# Fitting a helical minibinder to HU-beta

How can a small helical protein cover exposed aromatic and aliphatic side chains while also satisfying the acidic groups and backbone atoms between them? That is the chemical problem at this site on HU-beta, a DNA-binding protein from Pseudoalteromonas.

Target sequence: MNKTQLIAHISKDSEITKAQAKRFYDAFVATITKQLYESEIVQLTGFGTFSINYRPERQGRNPKTGQPITIEASLIPTFKPGKALKDICSK

Starting minibinder, 69 residues: SRFARNFLRRAKRYLNAASKHSKRDVTRIKEILDRRVEDFRKKGKLSDKEAKQLLKDLDIEYRKALRAA

Co-folded model of the target and the binder:
């Protein structure tokens, strides 16, 4: 399922237009993006939590040349599924 | 401000995690956090005074993390 298909499902299931569903989708993504950039978590009770985590510096290799490269430490976005979501996937 | 306190609390966690790996990682994370604070000031999320104080507090936590690394 891609973005377009998801928007169509939301439109149908919520009985709103695809334009309205797209507006919600864009606002949802933008809001989460802004909160994570500001180092706020987004806790969606019953679904999961979006947060920023530390990723250590690590060594890699250029796959074309074989030369060592350093992948710098960074802060990356992560999603931790909540209990309800994990339970569905384990049944 | 509440925003600044919450940001500092999370910054402490990132710096502490980095300290378990290397001083180089601690410095890299500090650089990222400083840039975000400056961007918060430029975008009006923090006043100049709030940003200055937050950078000072970040530097305190940075030096603690360097000693621990």

All structures and binding outcomes here come from computation, not measurement. Each design makes one replacement in the reference, the best design so far, and a replacement is carried forward only if it improves on that reference.

## Helix 1 and the target's strand and loops

Problem. What does A18L, a larger hydrophobic side chain in binder helix 1, do to binding?

Solution. A18L is predicted to impair binding. Alanine rests against target Y54, and leucine reaches target P56 as well. However, binder D25 and I29 both lose their packing against Y54, and D25 loses its hydrogen bond to it. The added bulk probably disturbs the fit around this tyrosine.

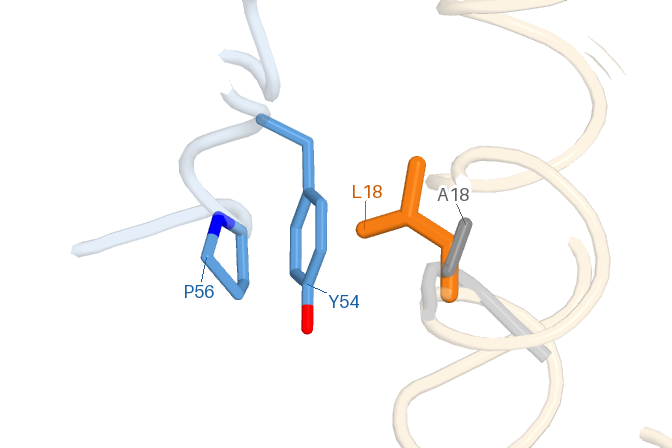
A18L beside target Y54 and P56, with the old side chain gray, the new one orange and target residues blue. These views use one predicted model apiece and draw its polar contacts as dashes; a bond that most other predictions lack is treated as absent in the text.

Problem. How does R10Y fare, exchanging a positive charge in helix 1 for an aromatic ring?

Solution. The calculation rates it level with the reference. Arginine lies against target S39 and hydrogen-bonds to its backbone. Tyrosine gives up that bond but touches both S39 and target I41, so neither arrangement has a clear advantage.

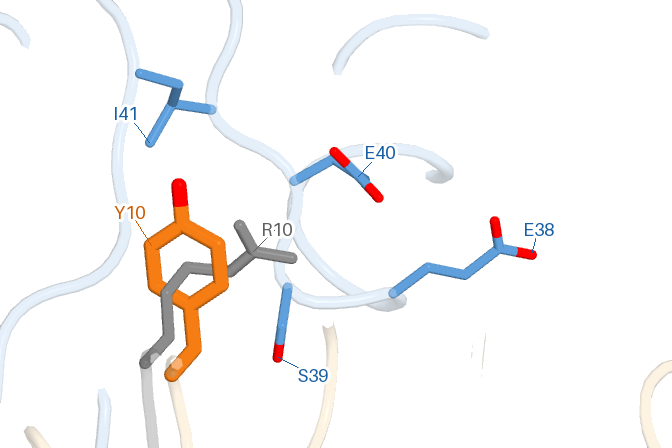
R10Y with target E38, S39, E40 and I41.

Problem. What about R10F, which supplies a ring without a hydroxyl?

Solution. Predicted binding is essentially unchanged. Phenylalanine stays against target S39 without the hydrogen bond. Elsewhere, binder R36 gains a bond to the backbone of target Y37, while binder F40 loses its packing against target E38. These changes may offset one another.

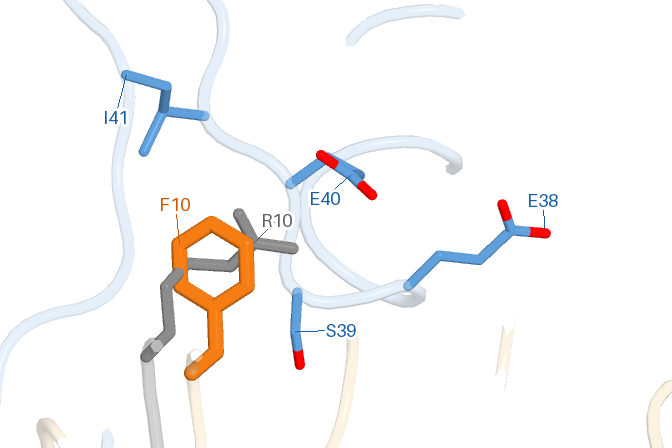
R10F near target residues E38 to I41.

## Around the target's tyrosines and L75

Problem. In binder helix 2, R36Q substitutes a shorter, neutral side chain. What follows?

Solution. The design matches the reference in silico. Arginine leans on target Y37, whereas glutamine only grazes target Y37, E40 and L75. Binder R28 gains a hydrogen bond to the backbone of target A73, which may compensate, or the lost packing may simply be worth little.

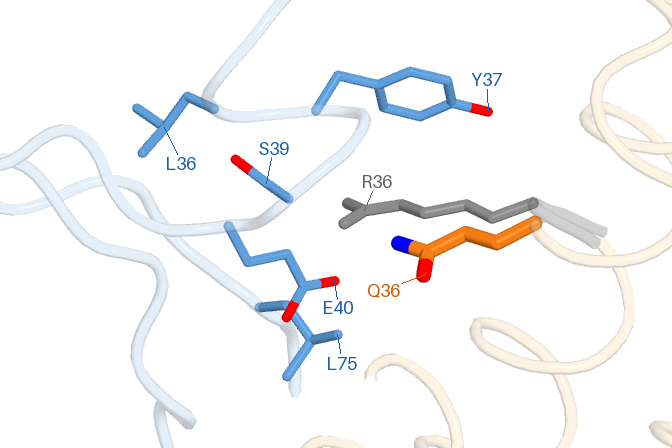
R36Q among target L36, Y37, S39, E40 and L75.

Problem. How does A18H, a polar ring in helix 1, compare?

Solution. It is strongly disfavored by the calculation. Alanine sits against target Y54, but the histidine design cannot be placed reliably, so its contacts are unknown. Since leucine and histidine differ chemically and both exceed alanine in size, limited room is the likeliest shared explanation.

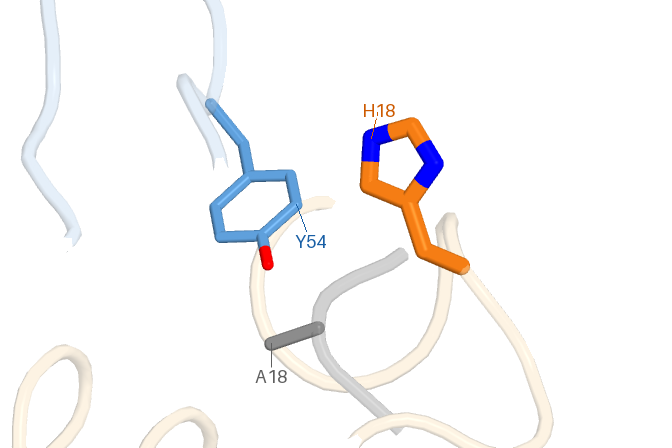
A18H laid onto the earlier design's pose, beside target Y54.

Problem. What happens when R36V puts a short, branched side chain in helix 2?

Solution. The calculation shows no real preference. Arginine's packing against target Y37 disappears, and valine finds no lasting partner. Together with R36Q, this suggests that binder position 36 contributes little in this reference.

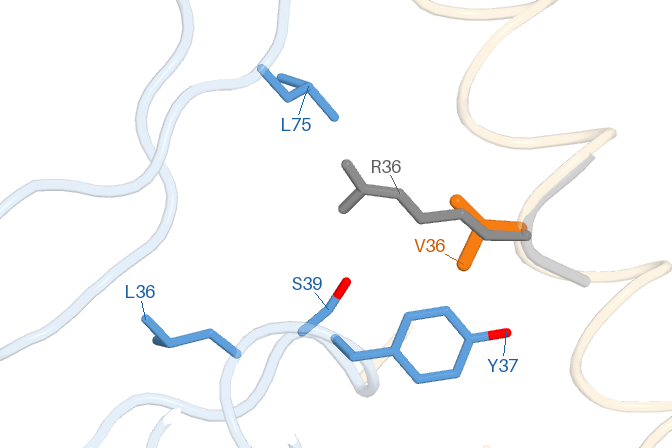
R36V with target L36, Y37, S39 and L75.

Problem. I32L moves a side-chain branch in helix 2 without changing its size. Does that matter?

Solution. Modelled binding stays about the same. Isoleucine meets target S74 and L75, while leucine retains only S74. The L75 contact appears dispensable from this position, perhaps because binder Y14 and I29 also cover that residue.

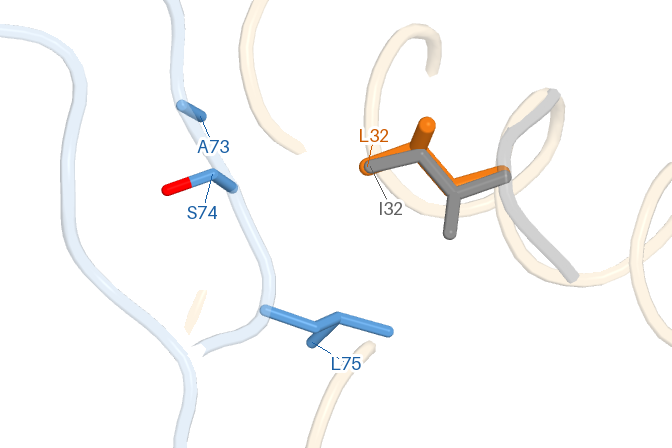
I32L alongside target A73, S74 and L75.

Problem. D25E lengthens an acidic side chain in helix 2 by one methylene. What is the effect?

Solution. This design is predicted to bind more weakly. Aspartate hydrogen-bonds to target Y54 and the backbone of target E57, despite E57's nearby negative charge, and nestles against target Y54 and A73. Glutamate keeps both bonds and the A73 contact, but lies against E57 instead of Y54. With charge unchanged, the cost probably comes from geometry.

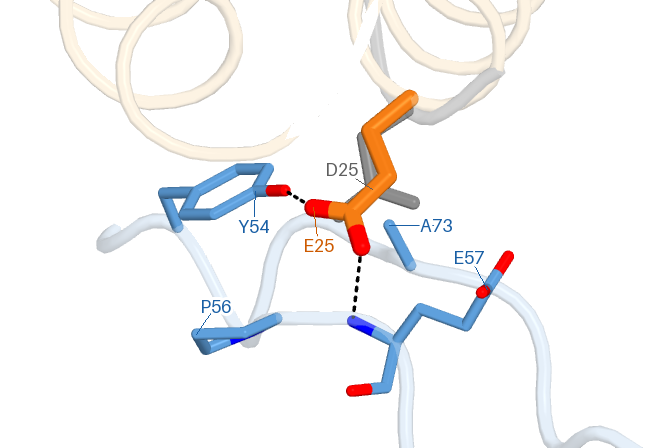
D25E amid target Y54, P56, E57 and A73.

Problem. What comes of Y14W, which enlarges an aromatic side chain in helix 1?

Solution. Y14W is predicted to improve binding, and this design becomes the reference. Tryptophan keeps tyrosine's contacts with target I52 and L75, extends to target S39 and hydrogen-bonds to the I52 backbone. Its indole plausibly suits this strand by combining a broad nonpolar face with an NH donor. Target Y37 also gains a backbone hydrogen bond from binder R36, plus a hydrogen bond and packing from binder K43, so some benefit may be indirect.

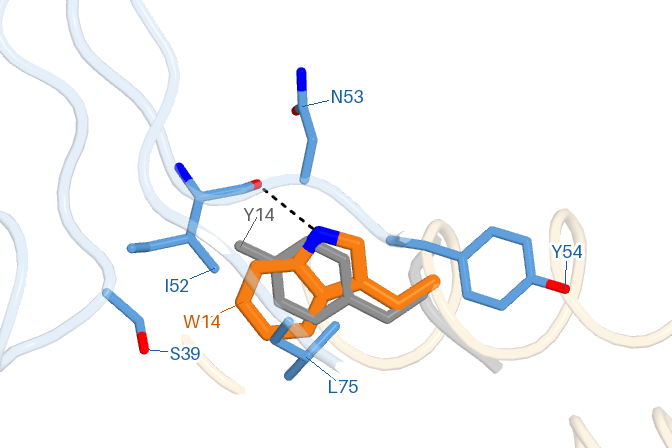
Y14W with target S39, I52, N53, Y54 and L75.

## The acidic patches near target E38 and E57

Problem. With W14 now in place, how does F40D, a ring-to-acid replacement in helix 2, perform?

Solution. It underperforms in silico. Phenylalanine covers target Y37 and E38, whereas aspartate hardly reaches Y37. Binder F7, K43 and K45 also lose packing against target S39, Y37 and E38, respectively. Removing the ring seems to loosen this whole patch, and an acid near E38 may add repulsion.

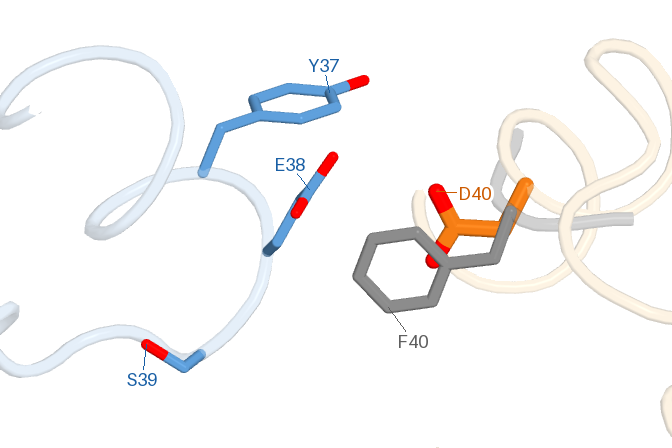
F40D beside target Y37, E38 and S39.

Problem. N6Q extends an amide side chain in helix 1. What changes?

Solution. Predicted binding hardly moves. Both asparagine and glutamine merely brush target E40, so the extra length brings no new interaction.

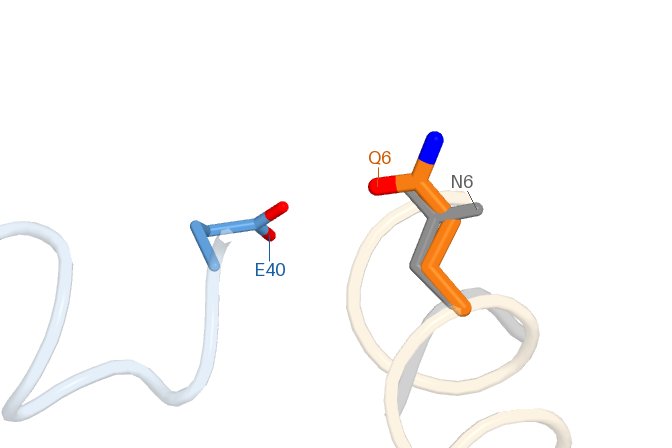
N6Q near target E40.

Problem. What does D25I do by making this helix 2 position hydrophobic?

Solution. It is predicted to impair binding severely. No dependable arrangement of the complex emerges, so the explanation rests on chemistry. Isoleucine cannot reproduce aspartate's hydrogen bonds to target Y54 and the E57 backbone, and its branched shape may also fit poorly.

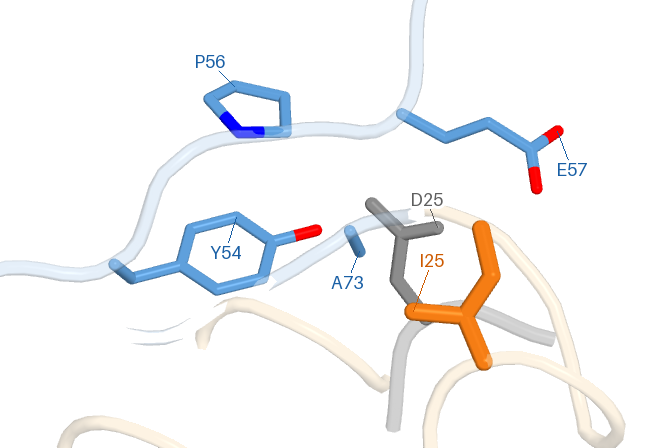
D25I with target Y54, P56, E57 and A73.

Problem. R10E reverses a charge in helix 1. How does the design respond?

Solution. It is neither favored nor disfavored by the calculation. In this reference, arginine forms a salt bridge with target E40 and a hydrogen bond to the backbone of target S39. Glutamate retains only packing against S39, and binder K43 lets go of target Y37. New hydrogen bonds may balance these losses: binder N6 to target E40, and binder R13 to target N53 and the I52 backbone.

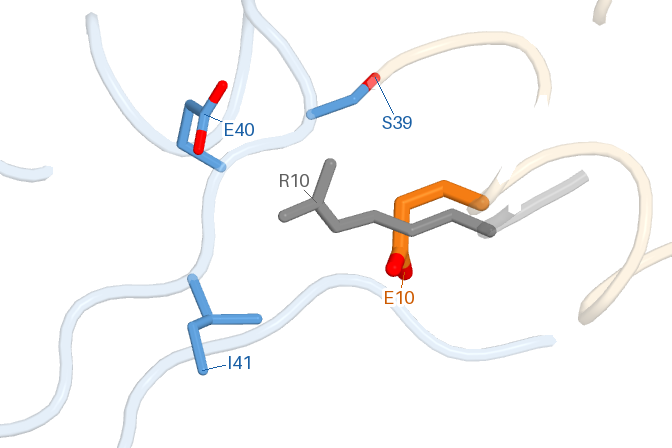
R10E next to target S39, E40 and I41.

Problem. How does D25S, a small, neutral, polar replacement in helix 2, compare?

Solution. The calculation disfavors it. Serine makes only glancing contact with target Y54, E57 and A73, losing both of aspartate's hydrogen bonds, and binder R28 no longer rests against A73. Binder H21 gains a bond to Y54 and binder D39 settles against target Y37, but these gains appear insufficient. Serine is probably too short to do aspartate's job.

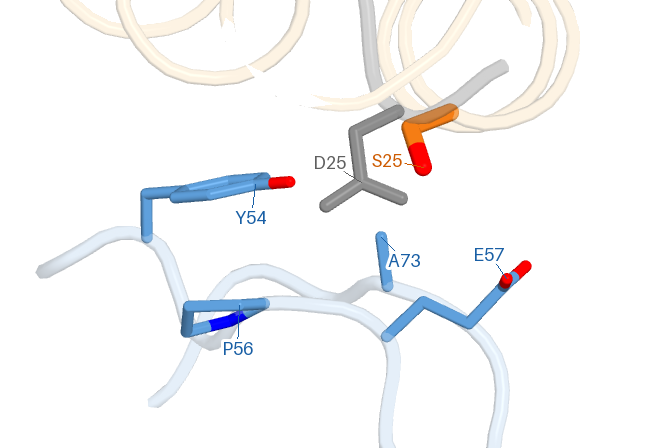
D25S among target Y54, P56, E57 and A73.

## The rim of the interface

Problem. R13Q removes a positive charge from helix 1. What is the result?

Solution. The design is predicted to bind more tightly and becomes the reference, carrying both W14 and Q13. Neither the arginine nor the glutamine touches the target consistently, so direct contacts do not explain the gain. Nearby, binder N6 gains a hydrogen bond to target E40, and binder R10 switches its backbone partner from target S39 to I52. That rearrangement may help, although binder F7 and F40 lose packing against target S39 and E38, respectively, and binder K45 approaches the like charge of target K34.

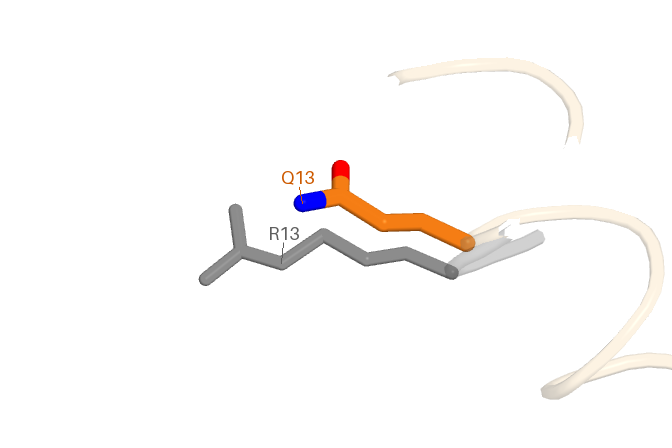
R13Q, with no target residue close enough to be drawn.

Problem. What happens when D39P introduces a proline into helix 2?

Solution. Weaker binding is predicted, so D39 stays. Aspartate hydrogen-bonds to target Y37, which proline scarcely touches. Binder K43 gains packing against Y37, but binder R10 loses its bond to the backbone of target I52. Proline lacks a backbone NH and may also strain the helix, an effect this design cannot separate from the lost bonds.

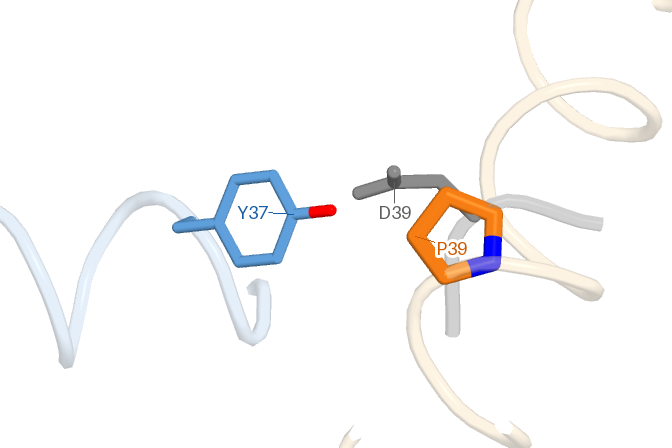
D39P beside target Y37.

## The whole interface

The best design combines Y14W and R13Q. It outperforms the starting design in silico by a wide margin, and its interface is predicted with confidence.

Final sequence: SRFARNFLRRAKQWLNAASKHSKRDVTRIKEILDRRVEDFRKKGKLSDKEAKQLLKDLDIEYRKALRAA

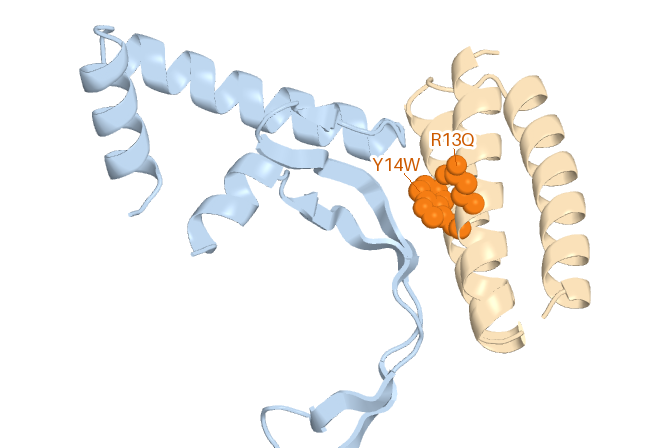
The final complex, with the target pale blue, the binder pale orange and the side chains changed by Y14W and R13Q as orange spheres.

The predictions favor a hydrophobic center over target I52, Y54 and L75. Tryptophan at binder position 14 supplies both nonpolar surface and a backbone hydrogen bond. Binder A17 and I29 help cover this center but are untested, while position 32 accepts isoleucine or leucine.

Around target Y54, the predictions favor a precise fit: a small alanine at binder position 18, and aspartate at 25 to link Y54 with the target's E57 backbone. At target Y37, they favor keeping the aromatic ring of binder F40 and the hydrogen-bonding side chain of binder D39. Binder positions 6, 10 and 36 tolerate the replacements tried, and glutamine is preferred over arginine at 13, apparently for indirect reasons.

The changes to avoid in the binder, according to these calculations, are extra bulk at 18, a longer, shorter or nonpolar substitute for aspartate at 25, proline at 39 and an acid in place of the ring at 40.